The target was a putative NUDIX hydrolase from Rhodocyclales, a member of a family known for cleaving nucleoside diphosphate derivatives.

Target sequence: MTATQLSCGLLVINELGELLVGHSTGSRHWDLPKGLIEEAEDPANCALREAREEFGLMFGPEQLVDLGRHAYYRGKDLHLFTVRTSSAETRPDQCRCTSYFDHYATGKRVPEIDGFAWADDVQLDGWLAKNMRRLLLENGLLARARILAGIGQ

The binding site spanned several strands, their neighboring loops and the start of a helix, presenting a mixture of charged, polar and aromatic side chains. The starting design was a helical minibinder of 66 residues.

Starting sequence: MDPVEEYLLEAFDIDEEEARDIAAEYAALGGGDFDSPEARDFLRRYWDADDIETFIDFMREYEEEQ

Backbone model:
Amino acid sequence: MTATQLSCGLLVINELGELLVGHSTGSRHWDLPKGLIEEAEDPANCALREAREEFGLMFGPEQLVDLGRHAYYRGKDLHLFTVRTSSAETRPDQCRCTSYFDHYATGKRVPEIDGFAWADDVQLDGWLAKNMRRLLLENGLLARARILAGIGQ
Amino acid sequence: MDPVEEYLLEAFDIDEEEARDIAAEYAALGGGDFDSPEARDFLRRYWDADDIETFIDFMREYEEEQ
């Protein structure tokens, strides 16, 4: 393995400390908005683009707090940011995915993300994929993000 | 251990038998083309789009090293 890919993502946190997550269509896991960085794109713009495309969220770069670059699994790092919002301003039922894929078996175009929710730590422990659960919960990145976003101040 | 199986064990909460079964099923799809639409459809059970691309790049590098 000769190169490490970079994906960028956004931890959207509300006043209760809950994390906004989306259900990846066809899988058993929920995830934060994230995706591979594009040519000549900086990590903050990548995170904002993915949040816009996958969740329909429109945050500005001035709202982001940089959480740094982290090893995710073999061949992939994540560069993550957090943003504080409120449950009134950011509503799961108004999130929308405009990124689609072609489902081979049915020939239909389906959204990458087909559901959205605010999740607490108990929900996240059951919903996140192995390496995201380790990074956010076991390794404490979400707890650090909450502090930096001013949750419980 | 097979590098593909090792990759799957790292990515998922599964055991070696399950990793071997997944790798075998994946390898058989699309006439053996790991980047076929049929093979990609199978990966959607486990990953979203960006993680599938990372896996496909791993497969591409693995094949080049053979």
């Amino acid at each position: 393995m000769t190169a490490t890919q970079l994906s960028c993502g956004l931890l959207v946190i509300n006043e209760l400390g809950e994390l906004l997550v989306g259900h990846s269509t066809g899988s058993r896991h929920w995830d934060l908005p994230k995706g591979l960085i594009e040519e000549a794109e900086d990590p903050a713009n990548c995170a904002l683009r993915e949040a816009r495309e996958e969740f329909g969220l429109m945050f500005g770069p001035e709202q982001l707090v940089d959480l740094g670059r982290h090893a995710y699994y073999r061949g992939k790092d994540l560069h993550l940011f957090t943003v504080r919002t409120s449950s009134a301003e950011t509503r799961p039922d108004q999130c929308r995915c405009t990124s689609y894929f072609d489902h081979y078996a049915t020939g239909k175009r389906v959204p990458e993300i087909d559901g959205f929710a605010w999740a607490d730590d108990v929900q996240l422990d059951g919903w996140l994929a192995k390496n995201m659960r380790r990074l956010l919960l076991e390794n404490g990145l979400l707890a650090r993000a909450r502090i930096l976003a001013g949750i419980g101040q | 251990m097979d590098p593909v199986e090792e990759y799957l064990l790292e990515a998922f909460d599964i055991d070696e038998e399950e990793a071997r079964d997944i790798a075998a099923e994946y390898a058989a799809l699309g006439g053996g083309d790991f980047d076929s639409p049929e093979a990609r459809d199978f990966l959607r059970r486990y990953w979203d789009a960006d993680d599938i691309e990372t896996f496909i790049d791993f497969m591409r590098e693995y094949e080049e090293e053979q």

All structures and outcomes described here were predicted computationally, and none was tested by experiment. Each variant was built on the best design up to that point, called the baseline, and compared with it. Changes always refer to binder residues.

Versus the starting design, Asp48Asn was predicted to bind far better. In the loop before the binder's fourth helix, Asp48 had formed a salt bridge with target Lys34 but also lay close to the like charge of target Asp31. Asparagine hydrogen-bonded to both. A neutral amide can donate and accept hydrogen bonds, so it probably relieved the repulsion while keeping a link to the lysine. This variant became the baseline.

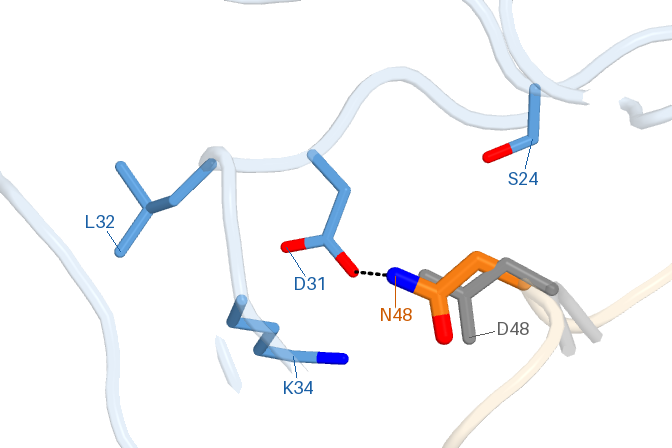
Asp48Asn near target Asp31 and Lys34, with the old side chain in gray, the new one in orange and target residues in blue. These views use one predicted model apiece and draw its polar contacts as dashes; some don't hold up in repeat predictions, and the text doesn't count them.

With Phe34Pro and Asp41His, modelled engagement with the target faded sharply. Binder loop position 34 made no lasting contact in either form. In the third helix, His41 still lay against target Tyr104 but lacked the aspartate's hydrogen bonds to the backbone of target Tyr104 and Ala105. That loss or a proline-induced distortion could have contributed, and both changes were discarded.

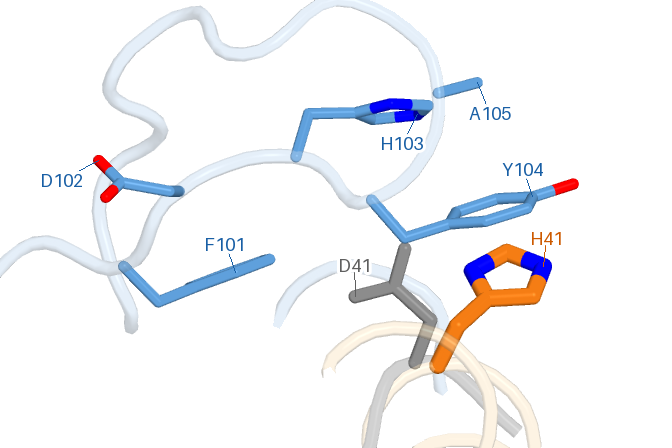
Asp41His beside target His103, Tyr104 and Ala105.

Per the model, Asp50Asn with Glu61Ile probably impaired recognition severely. In the binder's fourth helix, Asp50 had bridged target Lys34 and Lys76 and hydrogen-bonded to target Ser7, while Glu61 had met the target's N-terminus. The variant could not be placed reliably and was dropped. Removing a charge shared by two lysines was a plausible cause, though it was not tested alone.

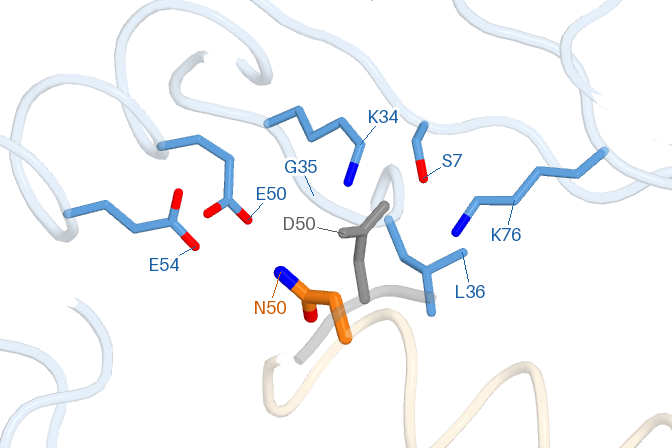
Asp50Asn among target Ser7, Lys34 and Lys76.

Under Glu38Ile and Arg45Lys, both in the third helix, predicted affinity went down steeply. Isoleucine preserved the contact with target Tyr104. Arg45 had made backbone-mediated hydrogen bonds with target Ser27 and Arg28, whereas lysine only grazed that loop. Keeping the positive charge was thus insufficient in this pairing, which was set aside.

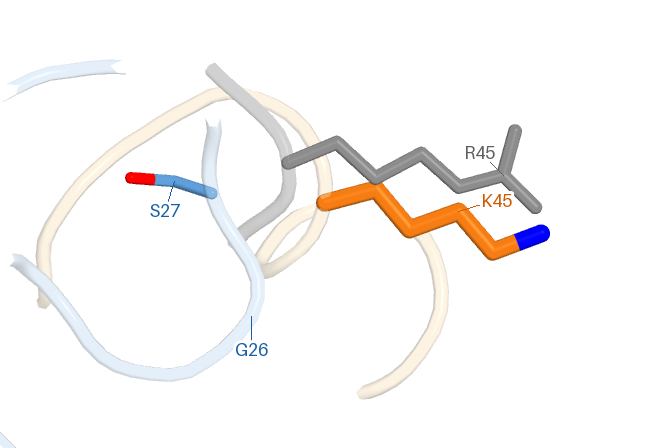
Arg45Lys next to target Gly26 and Ser27.

With Asp50Gln and Glu61Val in place, computed binding fell substantially. Gln50 touched target Leu36 and hydrogen-bonded to its backbone, but the links to target Ser7, Lys34 and Lys76 were gone. Val61 lost its hold on the target's N-terminus. A longer, neutral side chain seemed a poor substitute between the lysines, although the valine may have shared the blame. Neither was kept.

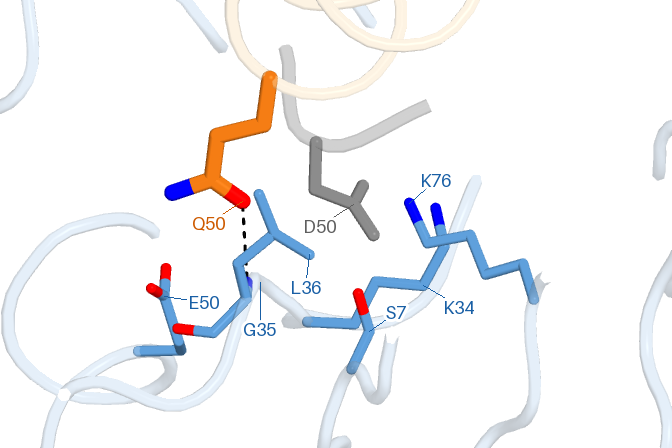
Asp50Gln with target Ser7, Lys34, Leu36 and Lys76.

Versus the baseline, the combination of Asp41His, Ala49Arg, Asp57Ala and Glu64Ala was predicted to bind better. At the start of the fourth helix, Ala49 had scarcely reached target Glu112. Arginine formed a salt bridge with it and a hydrogen bond to the backbone of target Tyr100. His41 again gave up the aspartate's hydrogen bonds, Ala57 lost one to target Gln5, and position 64 stayed out of contact. The arginine's reach and charge offered the likeliest explanation, without being isolated. All four changes entered the baseline.

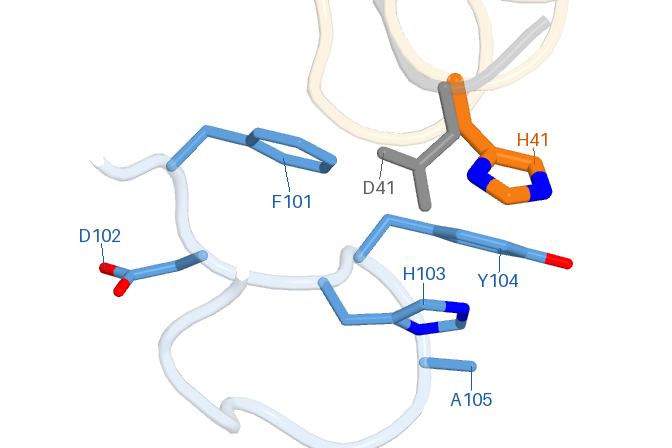
Asp41His alongside target Phe101, His103 and Tyr104.

With Phe12Val and Arg49Leu, engagement likely faded markedly. Leucine still touched target Glu112 but could supply neither the salt bridge nor the hydrogen bond to target Tyr100. In the binder's first loop, Val12 lost the phenylalanine's contact with target Tyr73, and its backbone hydrogen bond shifted from target Asn131 to Lys130. Either loss could have mattered, and the pair was rejected.

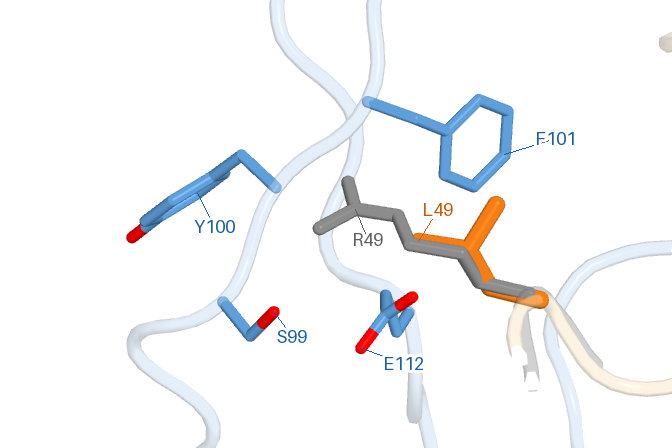
Arg49Leu facing target Tyr100 and Glu112.

Per the model, Asn48Asp with Arg49Ala probably impaired recognition to a large degree. These changes restored two starting residues. Asp48 traded its hydrogen bond to target Asp31 for a salt bridge with target Lys34, but sat near another acid, target Glu54. Ala49 was too short to engage target Glu112 properly. The result fitted a preference for less negative charge here, and the baseline kept Asn48 and Arg49.

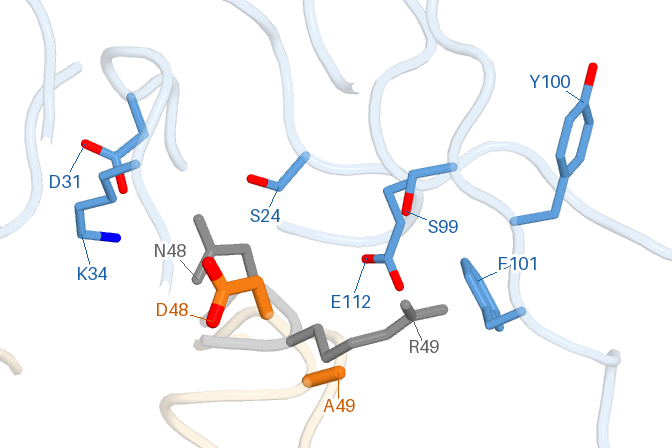
Asn48Asp and Arg49Ala near target Asp31, Lys34 and Glu112.

Under Gly30Ala, predicted affinity went down. This binder loop position had no stable target contact before or after, yet contacts around the first helix rearranged, and binder Phe12 left target Tyr73. Glycine may have permitted a backbone shape that alanine disfavored, but local contacts offered no explanation. Glycine stayed.

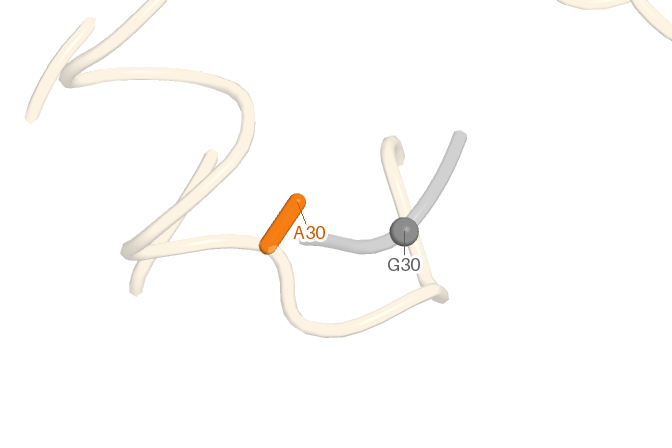
Gly30Ala, with no target residue near enough to be drawn.

With Glu61Asn in place, modelled binding fell. Late in the fourth helix, glutamate had rested against target Met1 and hydrogen-bonded to the backbone of target Thr2. The shorter asparagine bonded to Thr2 but lost Met1. Length or negative charge may have suited the target's N-terminus, and glutamate was retained.

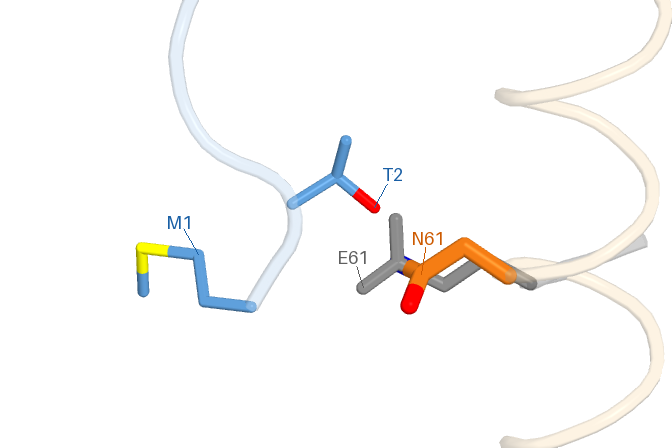
Glu61Asn beside target Met1 and Thr2.

Versus the baseline, Tyr7Asp, Asp15Glu, Trp47Glu and Asn48Arg together were predicted to bind far worse. Binder Tyr7, in the first helix, and the loop residues Asp15 and Trp47 had only brushed the target, while Asn48 had hydrogen-bonded to target Asp31. No dependable complex emerged. Arginine might have been too bulky or repelled by target Lys34, but the cause could not be assigned, and all four were dropped.

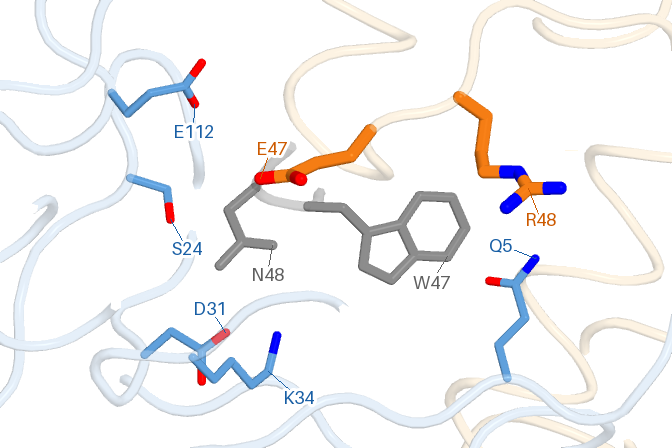
Trp47Glu and Asn48Arg in the vicinity of target Ser24, Asp31 and Lys34.

With Ile14Val and Trp47Gln, engagement likely intensified. Both binder loop positions touched the target only lightly before and after. Elsewhere, binder Glu10 gained a salt bridge with target Arg74, and the backbones of binder Leu9 and Glu10 bonded to target Lys130 and Asn131, as some neighboring contacts disappeared. The smaller side chains may have let the binder settle differently, though their own contacts did not explain the gain. Both were carried forward.

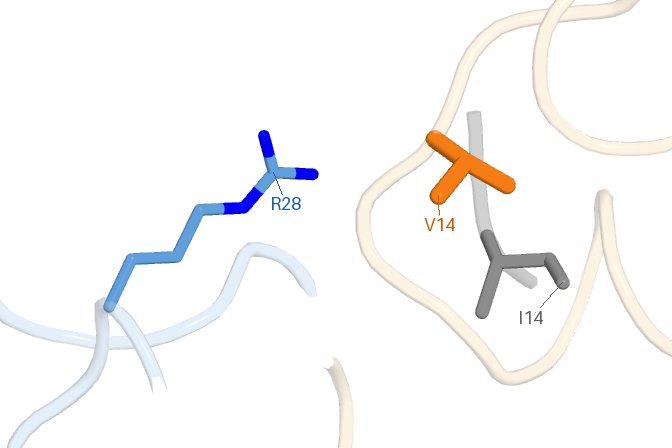
Ile14Val near target Arg28.

Per the model, Asp50Tyr probably impaired recognition severely, and it was discarded. Aspartate had fitted against target Gly35 and Leu36 while bonding to target Ser7, Lys34 and Lys76. With tyrosine, the binder found no credible placement. This single change suggested that a large, neutral ring could not replace the compact carboxylate, in keeping with the earlier amide variants.

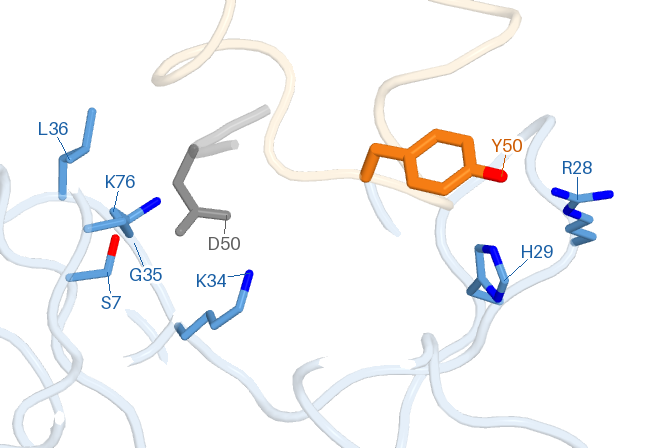
Asp50Tyr amid target Ser7, Lys34, Leu36 and Lys76.

Under Thr54Leu, computed affinity went down sharply. In the fourth helix, threonine had both touched and hydrogen-bonded to target Gln5 and Lys76. Leucine kept touching them and also reached target Leu36, but had no hydroxyl to offer. Extra hydrophobic contact apparently could not compensate for leaving polar partners unsatisfied, so threonine remained.

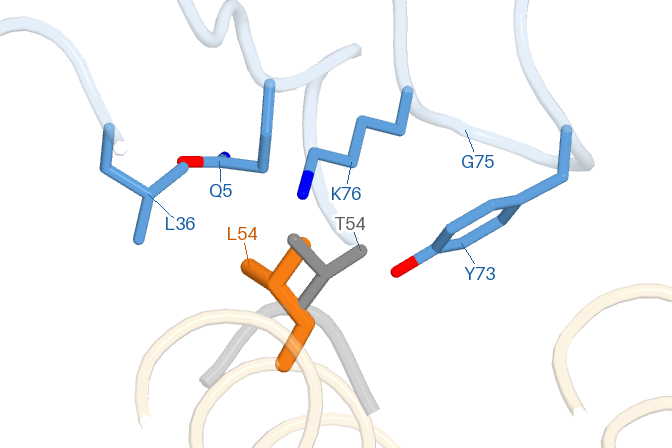
Thr54Leu with target Gln5, Leu36 and Lys76.

With Glu18Lys, Glu38Ala, Arg49Ser and Glu53Tyr in place, predicted binding fell steeply. Binder Glu18, in the second helix, had paired with target Arg28, and binder Arg49 with target Glu112. The two other glutamates had leaned against target Tyr104 and Leu36. The variant's position on the target was uncertain, but removing the partners of two salt bridges plausibly contributed. None of the changes was adopted.

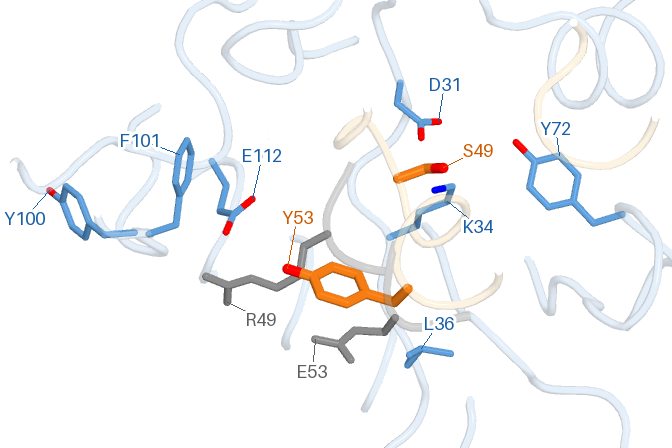
Arg49Ser and Glu53Tyr near target Leu36, Tyr100 and Glu112.

Versus the baseline, Ile22Val with His41Asp was predicted to bind about equally well. Position 22, in the second helix, made no persistent contact. Asp41 lost the histidine's contact with target His103 but still met target Tyr104. Position 41 therefore appeared to tolerate either residue, which argued against crediting histidine for the earlier gain. The baseline was unchanged.

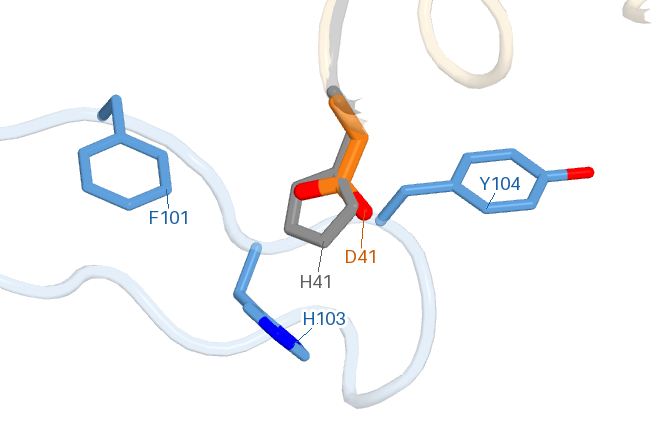
His41Asp beside target His103 and Tyr104.

With Ala11Val, engagement likely remained steady. At the end of the first helix, valine preserved the alanine's contact with target Tyr73 and its backbone hydrogen bond to target Asn131, and also reached target Arg74. There seemed to be room for a slightly larger side chain but little reward for it, and alanine was kept.

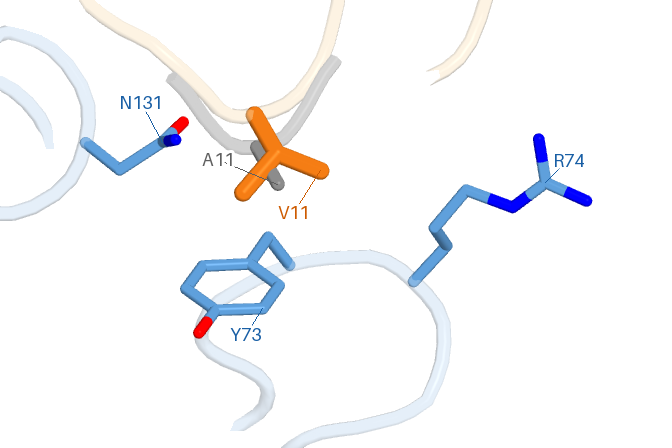
Ala11Val among target Tyr73, Arg74 and Asn131.

Per the model, Glu10Ala, Ala11Met, Glu18Asp and Arg44Tyr together probably impaired recognition greatly. Binder Glu10 and Glu18 had paired with target Arg74 and Arg28, and binder Ala11 had touched target Tyr73. In the third helix, Arg44 had lain against target Phe101, bridged to target Glu112 and bonded to the backbone of target Thr25. No trustworthy binding arrangement was found. Lost charge pairs or added bulk could have been responsible, and the variant was rejected.

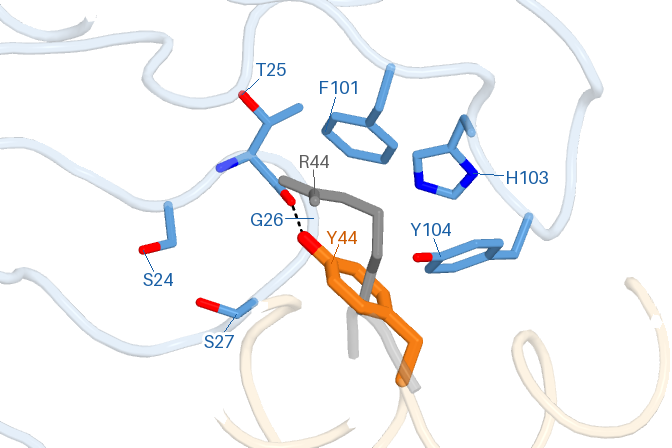
Arg44Tyr near target Thr25 and Phe101.

The best design overall was the baseline established by Ile14Val and Trp47Gln, which also carried Asp41His, Asn48, Arg49, Asp57Ala and Glu64Ala. Its interface was modelled with confidence, and it was predicted to bind far better than the starting design.

Final sequence: MDPVEEYLLEAFDVDEEEARDIAAEYAALGGGDFDSPEARHFLRRYQNRDDIETFIAFMREYEAEQ

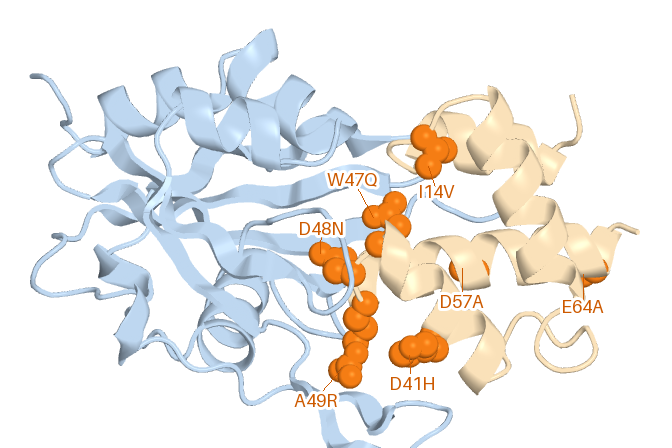
The whole final complex, with the target in pale blue, the binder in pale orange and side chains differing from the start as orange spheres.

Taken together, the predictions favored a polar interface centered on the binder's fourth helix and the loop before it. Single changes supported a neutral amide at binder position 48, between target Asp31 and Lys34, a compact acid at 50, between target Lys34 and Lys76, and a small hydroxyl side chain at 54, facing target Gln5 and Lys76. They also favored glutamate at binder position 61 and glycine at 30. Binder Asp51 bridged the same two lysines but was never varied.

Evidence from combined changes favored binder arginines at 44 and 49 for target Glu112, glutamates at 10 and 18 for target Arg74 and Arg28, and valine at 14 together with glutamine at 47. Binder positions 11 and 41 allowed some latitude. The predictions argued for avoiding an acid at binder position 48, a neutral or bulky residue at 50, and hydrophobic replacements that gave up hydrogen bonds or salt bridges.